# Designing a Minibinder Against the UPF0251 Protein AW736_09275

The target is the UPF0251 protein AW736_09275 from Verrucomicrobiota, and the binder is a minibinder of 85 residues.

Target sequence: MPRPTCPRRITHQPPSDYFKPAGIPLRDLQEIELAADEMEAIRLADAEDLYHTEAARRMRVSRQTFDRIVRRARQKIAQALAGGQALKILRPLKME

Starting binder sequence: HLEESERELIRRAENLIDYMEAQLPRLSPELRDIIRIILKIMRRILRRRRRSRRRSPRLVRGIGLWAQSLAEMMRADRARRAASQ

Predicted structure:
Amino acid sequence: MPRPTCPRRITHQPPSDYFKPAGIPLRDLQEIELAADEMEAIRLADAEDLYHTEAARRMRVSRQTFDRIVRRARQKIAQALAGGQALKILRPLKME
Amino acid sequence: HLEESERELIRRAENLIDYMEAQLPRLSPELRDIIRIILKIMRRILRRRRRSRRRSPRLVRGIGLWAQSLAEMMRADRARRAASQ
């Protein structure tokens, strides 16, 4: 729930949604959006280190589809890192 | 075949990445996963730069600035959690 013009509003923007390089003015900062399926695919492959066949099964997609999604996710993050762009993660509704 | 200054920038970025990896257990689970992924891709980029005959000090400096930003974000996350608990 938003707070009215409070200096403490920063506590409601979880850092897991948005990542940016230092030293770039906001007006110059383009965003690359990582979709929820892209985030899940790369989490399974690169955070949990699952084989792609197992990761695909967990996502209920073909291995070919999983490979395409994870490749795109990796490319997007690499573009943000190499291009000095922000990375915004699009998550579905989450219950903490 | 890396220039001395680019090699130094890579080393500094790798040191920051190592530090951040050591701090991962102290983060919220959601932040931990995404930062781990970002760090892996940073290492992959830096590893390619070590092997490349082309020089790109701007890319390496950019990776270092990203690593600094992540480290600052991780410090802020710990401070917020301490203040909220």

All structures and outcomes below come from computer prediction, not from measurement, and real binding may differ.

## Helix 3 beside the target's A22 and A82

Each trial put one or two mutations into the parent, meaning the best design so far; at first, that was the starting design.

Trial 1: what L65R did, basically, was leave predicted binding about as it was. Position 65 is on the binder's helix 3, near the target's A22. The leucine made only slight contact with A22, and so did the arginine that replaced it. A greasy side chain had become a long, charged one, but it found no acidic partner on the target. With so little contact before or after, a small effect is unsurprising. The parent stayed the starting design.

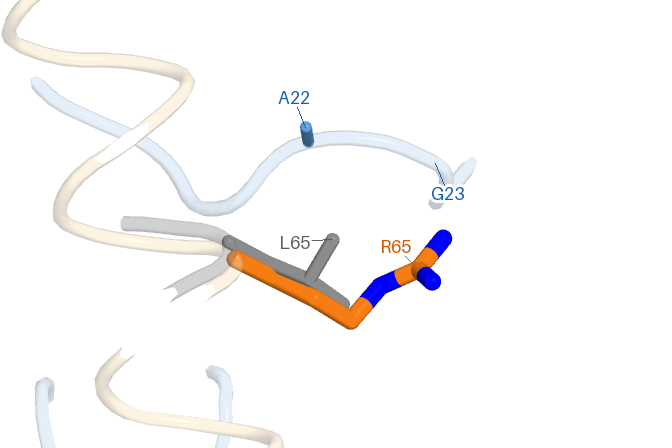
Close-up of L65R, with the old side chain in gray, the new one in orange and the target's A22 and G23 in blue. In every panel, a dashed line is a polar contact in that particular model; the text goes by what most predictions agree on, which may be fewer bonds.

Trial 2: were the binder to take on L59H, the predicted result would be no clear change in binding. Position 59 is also on helix 3, where the parent's leucine rested against the target's A82. Histidine is more polar and carries a ring, yet it kept that contact. Elsewhere, the binder's W66 gained a hydrogen bond to the backbone of the target's Q85 and touched A86 and L87, while the binder's M73 lost its contact with P15. The gains and losses may have roughly cancelled. The parent was unchanged.

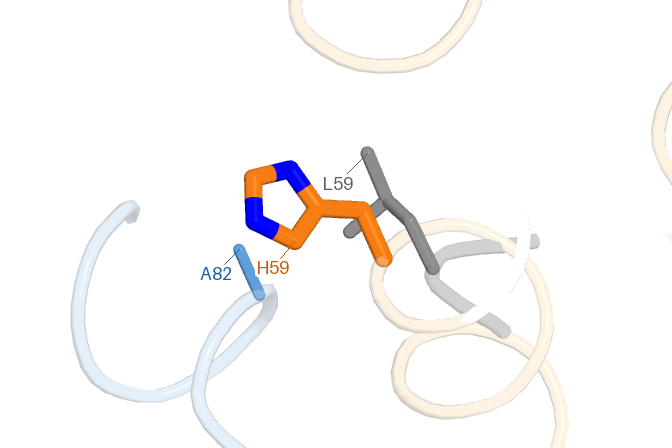
Close-up of L59H beside the target's A82.

## Helix 2 beside the target's R43, A47 and D49

Trial 3: for binding to the target, D33E was predicted to be detrimental. D33 is on the binder's helix 2, where it lay against the target's R43 and A47. Glutamate has the same negative charge on a side chain one carbon longer. It formed a salt bridge with R43 but lost the contact with A47, and the binder's M73 again let go of P15. M73 had lost that contact in trial 2 without a clear penalty, so the longer side chain's poorer fit beside A47 is the likelier reason, though only an inference. A new salt bridge on its own did not guarantee a better design. The parent kept D33.

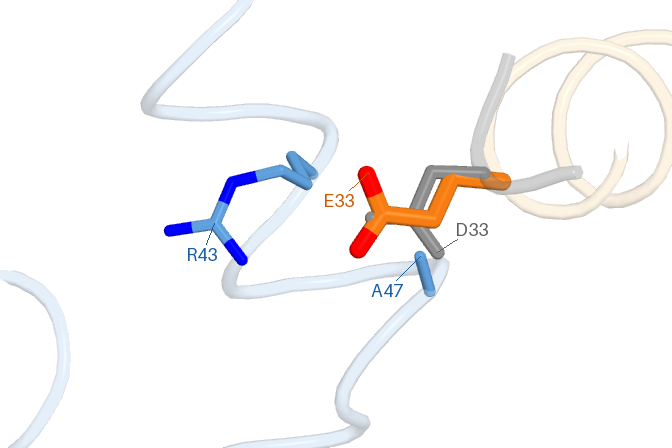
Close-up of D33E near the target's R43 and A47.

Trial 4 made two mutations. Change: R36K/L59I. Predicted effect on the binder's hold on the target: tighter. On helix 2, the parent's R36 had rested against the target's A47. K36 kept that contact and added a hydrogen bond to the backbone of A47 and a salt bridge with D49. On helix 3, I59 touched A82 just as L59 had, which is natural for two greasy side chains of the same size. The new contacts were all at position 36, but the mutations came together, so neither can be given the credit. Both were carried forward, and the parent now had K36 and I59.

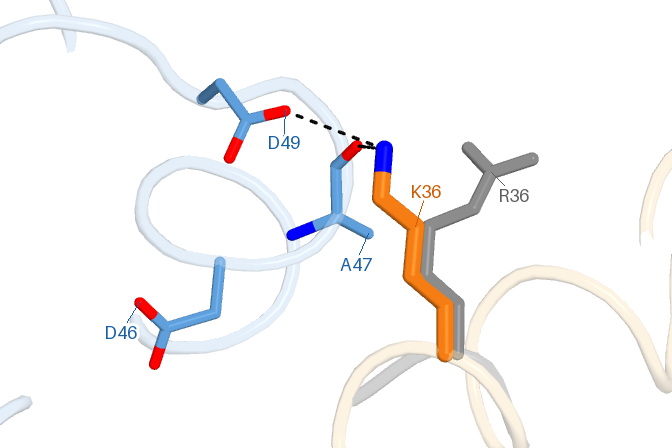
Close-up of R36K near the target's D46, A47 and D49.

## Helix 2 near the target's F19 and R91

Trial 5: relative to the parent, I34T seemed to leave predicted complex formation with the target about the same. I34 is on helix 2, and its greasy side chain met the target's F19, M39 and I89. Threonine is smaller and partly polar. It kept F19, lost M39 and I89, and gained a hydrogen bond with R91. Perhaps the new polar contact made up for the lost greasy ones. The parent kept I34.

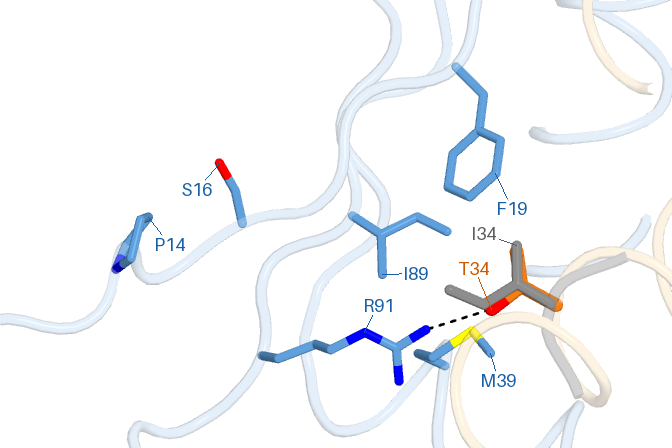
Close-up of I34T near the target's P14, S16, F19, M39, I89 and R91.

Trial 6: what E30D did, basically, was leave predicted binding about as it was. E30 is on helix 2, and in the parent it only grazed the target's R91. Aspartate is shorter but has the same negative charge, and here it came into firm contact with R91 and formed a salt bridge. That looks like an improvement on paper, yet the design ranked no differently. The contacts do not explain why the salt bridge brought no visible gain. The parent kept E30.

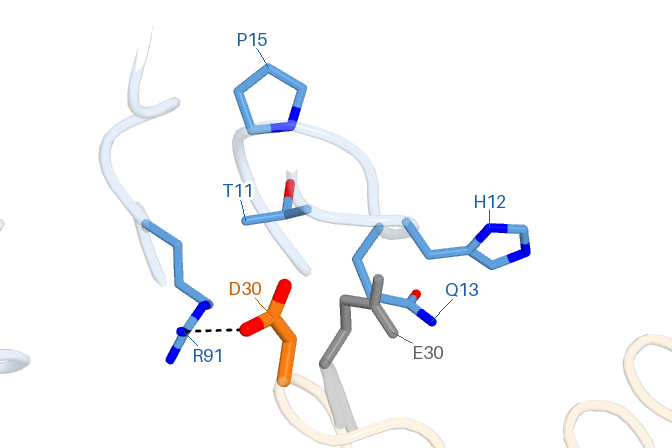
Close-up of E30D near the target's T11, H12, Q13, P15 and R91.

## Position 40 near the target's D46, position 62 near L81

Trial 7: were the binder to take on K40Y, the predicted result would be a large loss of binding. K40 is on helix 2. In the parent it made a hydrogen bond to the backbone of the target's D46, lay against D46, and formed a salt bridge with D49. Tyrosine stayed against D46 but lost both the hydrogen bond and the salt bridge. Tyrosine is bulky, aromatic and uncharged, so it cannot replace lysine's positive charge next to an acidic residue. That missing charge is the likely reason for the drop. The parent kept K40.

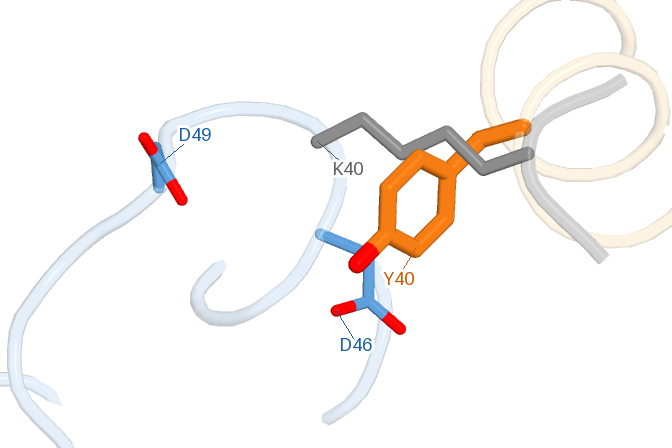
Close-up of K40Y near the target's D46 and D49.

Trial 8: for binding to the target, G62N was predicted to be beneficial. G62 is on helix 3 and, having no side chain, made only slight contact with the target's L81. Asparagine brought a small polar side chain that formed a hydrogen bond to the backbone of A82 and rested against A82 and G84. This was a single mutation, so the predicted gain belongs to it, and the new contacts are a plausible reason. N62 was carried forward, and the parent now had K36, I59 and N62.

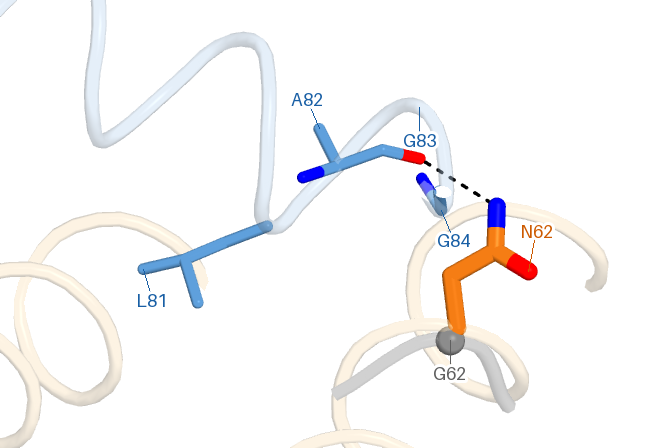
Close-up of G62N near the target's L81, A82, G83 and G84.

## The target's L81 and A22, and the binder's far side

Trial 9 made two mutations. Change: I38L/L65N. Predicted effect on the binder's hold on the target: neither clearly tighter nor looser. On helix 2, I38 had rested against the target's L81; L38 made only light contact with I77, L81 and L87. On helix 3, position 65 joined the target's A22 through a hydrogen bond between the two backbones. N65 kept both that bond and its contact with A22, as a bond made by the backbone can survive a change of side chain. The binder's W66 lost its hydrogen bond to the backbone of Q85 and its contact with L87. Despite these losses the design ranked level, and the contacts do not say why. The parent was unchanged.

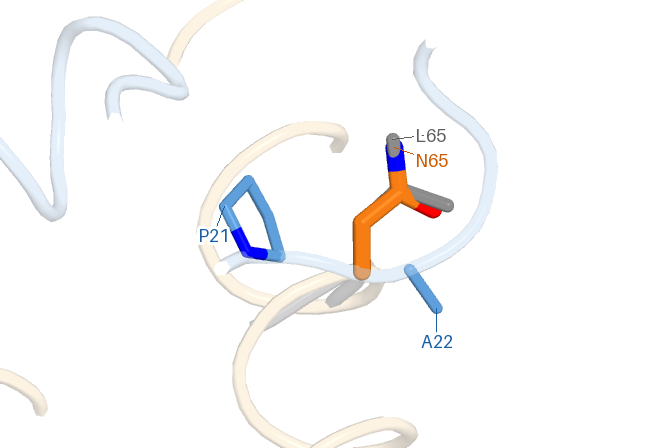
Close-up of L65N near the target's P21 and A22.

Trial 10: relative to the parent, M74A/R78I seemed to leave predicted complex formation with the target about the same. Both positions are on helix 3, and neither had a lasting contact with the target before or after. The pair removed a large greasy side chain at 74 and a positive charge at 78. The one change at the interface was a new contact between the binder's W66 and the target's A86. Side chains that do not reach the target have little direct way to affect binding, which fits the result. The parent was unchanged.

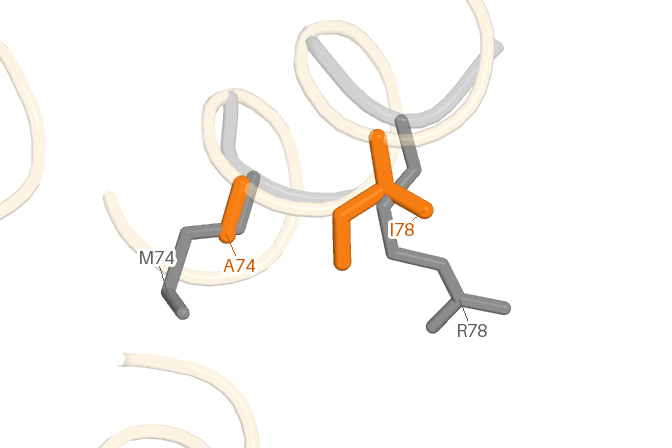
Close-up of M74A and R78I, where no target residue is close enough to be drawn.

## Positions 36 and 62 again, and position 37

Trial 11: what K36L/N62D did, basically, was reduce predicted binding. On helix 2, L36 lost the hydrogen bond to the backbone of the target's A47 and the salt bridge with D49, and only grazed A47. On helix 3, D62 lost the hydrogen bond to the backbone of A82 and made only light contact with L81, A82, G83 and G84. Aspartate is close to asparagine in size but carries a negative charge. Both positions lost polar contacts, and the pair cannot show which loss mattered more. The parent kept K36 and N62.

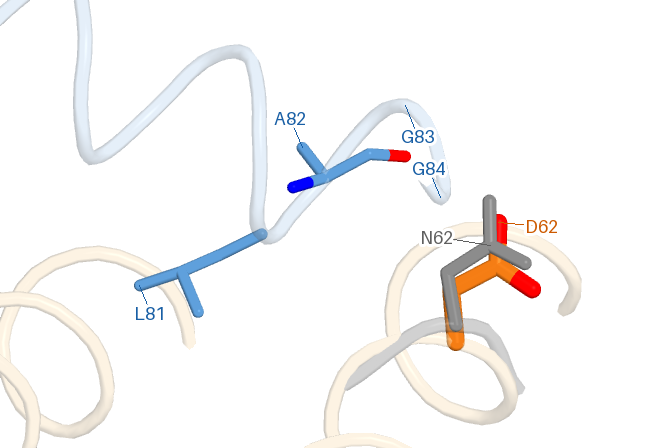
Close-up of N62D near the target's L81, A82, G83 and G84.

Trial 12: were the binder to take on I37V, the predicted result would be no clear change in binding. I37 is on helix 2, against the target's I42, R43, D46 and A47. Valine is one carbon smaller and still greasy. It lost R43 but kept the other three contacts, so the small trim was probably easy to absorb. The parent kept I37.

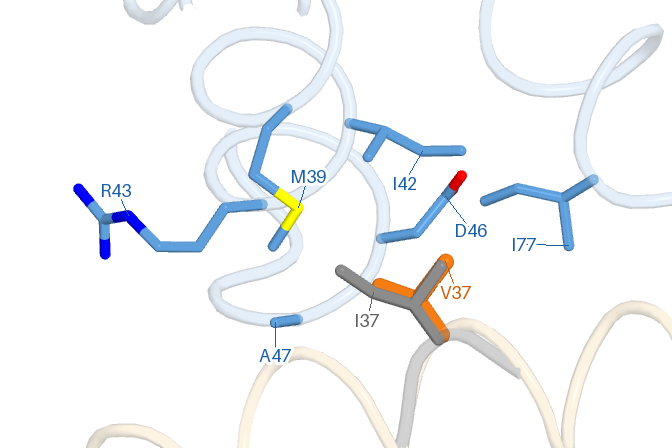
Close-up of I37V near the target's M39, I42, R43, D46, A47 and I77.

Trial 13: for binding to the target, K36F was predicted to be roughly neutral. F36 kept its contact with the target's A47 but gave up the hydrogen bond to that residue's backbone and the salt bridge with D49. Around it, the binder's I37 and K40 lost contact with D46, and I41 lost R74, while I38 gained F19 and W66 gained A86. Perhaps the large aromatic ring, still against A47, made up for the lost charge. The result also warns against crediting trial 4 to the lysine's salt bridge, since a design without it ranked level. The parent kept K36.

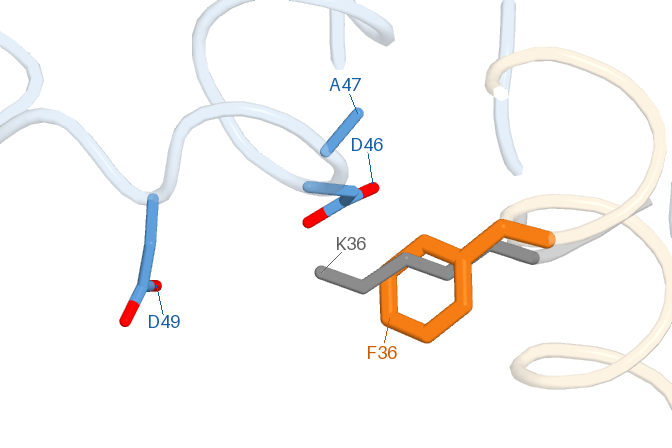
Close-up of K36F near the target's D46, A47 and D49.

Trial 14 made two mutations on helix 2. Change: E30R/I37A. Predicted effect on the binder's hold on the target: neither clearly tighter nor looser. R30 formed a salt bridge with the target's D17, but also lay against R91, which has the same positive charge. A37, much smaller than isoleucine, kept only light contact with I42 and D46. The binder's W66 gained A86. A gain at one position could be hiding a loss at the other, and the pair cannot settle it. The parent was unchanged.

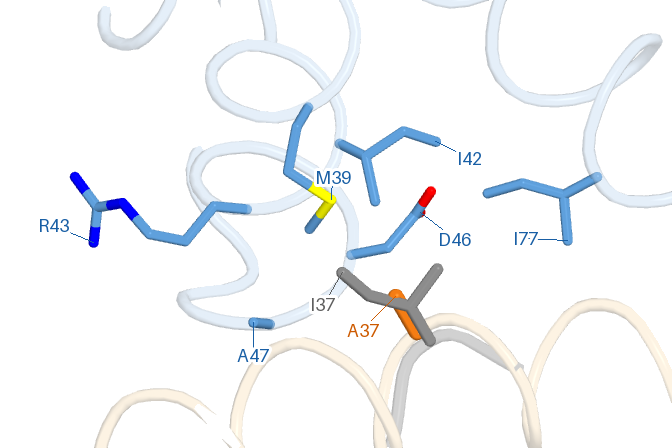
Close-up of I37A near the target's M39, I42, R43, D46, A47 and I77.

## The interface rim, W66 and the target's L81

Trial 15: relative to the parent, E30Y seemed to leave predicted complex formation with the target about the same. The parent's E30 only grazed the target's R91, and Y30 only grazed I89 and R91. The negative charge was gone and an aromatic ring had arrived, but contact stayed slight, which probably explains the small effect. The parent kept E30.

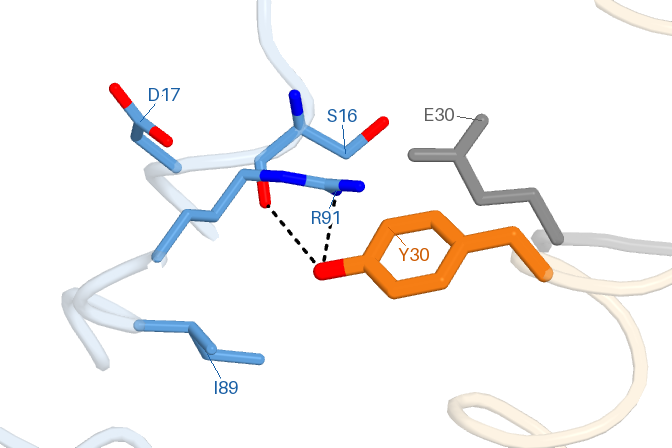
Close-up of E30Y near the target's S16, D17, I89 and R91.

Trial 16: what M42A did, basically, was leave predicted binding about as it was. M42 is on helix 2 and rested against the target's L81. Alanine is far smaller and only grazed L81, while the binder's L65 gained a contact with P21. L81 is also touched by several other greasy binder residues, so losing one partner may cost little. The parent kept M42.

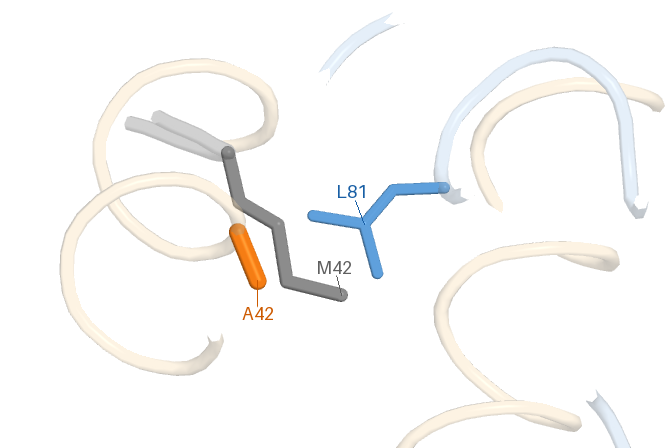
Close-up of M42A near the target's L81.

Trial 17: were the binder to take on K40R/W66F, the predicted result would be no clear change in binding. On helix 2, R40 kept the hydrogen bond to the backbone of the target's D46 and the salt bridge with D49, as another positively charged side chain can. On helix 3, F66 stayed against F19, K20, P21 and L81, but lost A80, L87 and the hydrogen bonds to the backbones of A80 and Q85. The binder's I38 and L70 gained F19, and I37 lost R43. The new contacts with F19 may have offset some of the loss, but the pair does not show what either mutation did alone. The parent was unchanged.

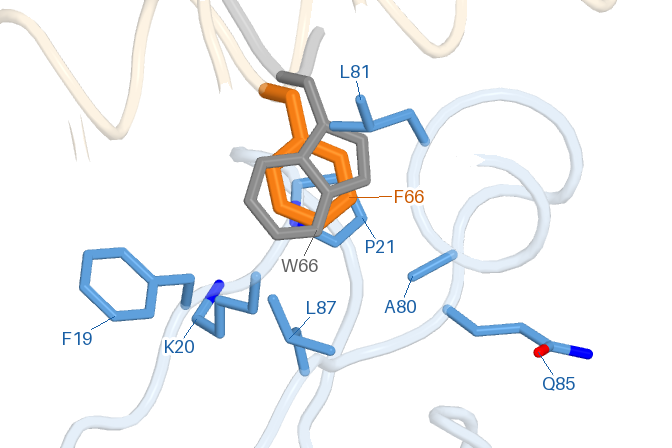
Close-up of W66F near the target's F19, K20, P21, A80, L81, Q85 and L87.

Trial 18: for binding to the target, I59V was predicted to be roughly neutral. On helix 3, V59 kept the contact with the target's A82 that I59 had made. The two side chains are both greasy and differ by one carbon, so a small effect is reasonable. The parent kept I59.

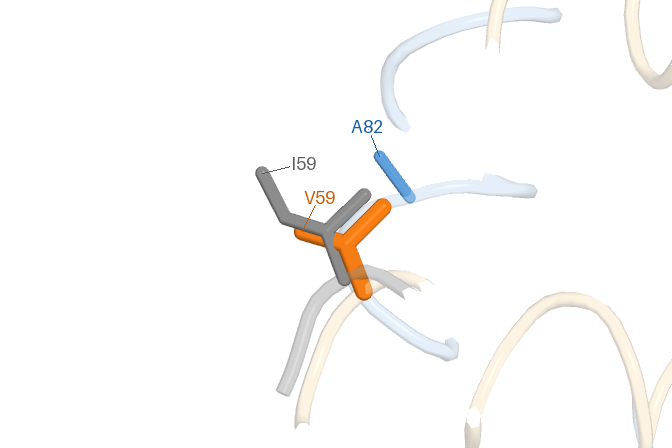
Close-up of I59V beside the target's A82.

Trial 19 tested one half of trial 9 alone. Change: I38L. Predicted effect on the binder's hold on the target: neither clearly tighter nor looser. L38 again made only light contact with the target's I77, L81 and L87, and the binder's W66 again lost Q85 and L87. Those losses therefore did not need L65N. Leucine and isoleucine are equally large and greasy, which may be why the swap was tolerated. The parent kept I38.

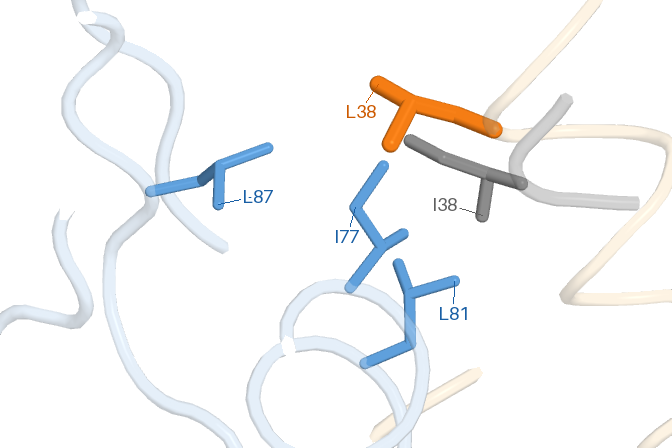
Close-up of I38L near the target's I77, L81 and L87.

## The final design

The best design overall was the parent set in trial 8: the starting binder with R36K/L59I/G62N. It was predicted to be far better than the start, with a confidently modelled interface.

Final binder sequence: HLEESERELIRRAENLIDYMEAQLPRLSPELRDIIKIILKIMRRILRRRRRSRRRSPRIVRNIGLWAQSLAEMMRADRARRAASQ

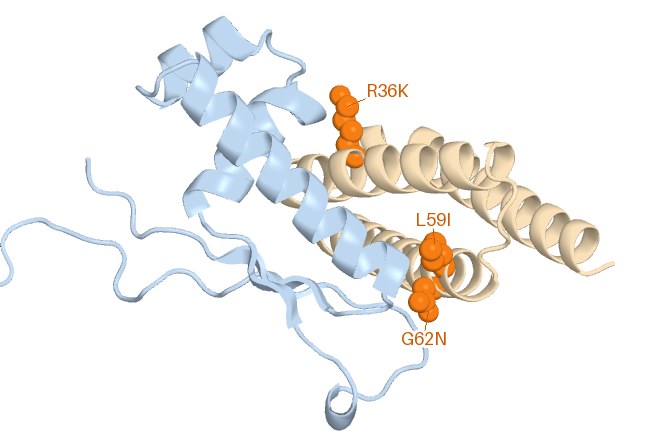
The whole final complex, with the target in pale blue, the binder in pale orange and the side chains that differ from the start as orange spheres.

## What this target wants from a binder

The predictions favor a binder with two helices against the target, greasy in the middle and polar at a few chosen points.

The clearest polar point is position 40, beside the target's D46 and D49. It wants a long, positively charged side chain. Lysine is the safe choice, arginine was tolerated alongside W66F, and tyrosine is the swap to avoid.

Position 62, beside the target's A82 and G84, favors a small, polar, uncharged side chain. Asparagine was predicted to beat glycine in a single mutation. Aspartate looks risky, but it was tried only together with K36L.

Position 33, near the target's R43 and A47, favors aspartate over glutamate, even though glutamate formed a salt bridge. Length can matter as much as charge.

Position 36, near the target's A47 and D49, is less settled. Lysine arrived in a better design, but together with L59I, and phenylalanine later ranked level with it. Leucine appeared only in a pair that was predicted to be worse.

The greasy middle comes from I34, I37, I38, I41, I45, I63 and W66, facing target residues such as F19, M39, I42, I77 and L81. Single swaps to threonine at 34, valine at 37 and leucine at 38 were all tolerated, so no one of these contacts looks decisive. I41, I45 and I63 were never changed, so their importance is untested. Position 66 favors a large aromatic side chain, though phenylalanine was tried only alongside K40R.

Other positions are forgiving. Position 59 accepted histidine in the starting design and valine later, position 42 accepted alanine, and positions 30 and 65 accepted side chains of quite different character. Positions 74 and 78 do not reach the target, so changes there offer little direct gain.

The main things to avoid, then, are removing the positive charge at 40 and lengthening the acid at 33. A new salt bridge should also not be counted as a gain in itself: those made by D33E and E30D brought no predicted improvement.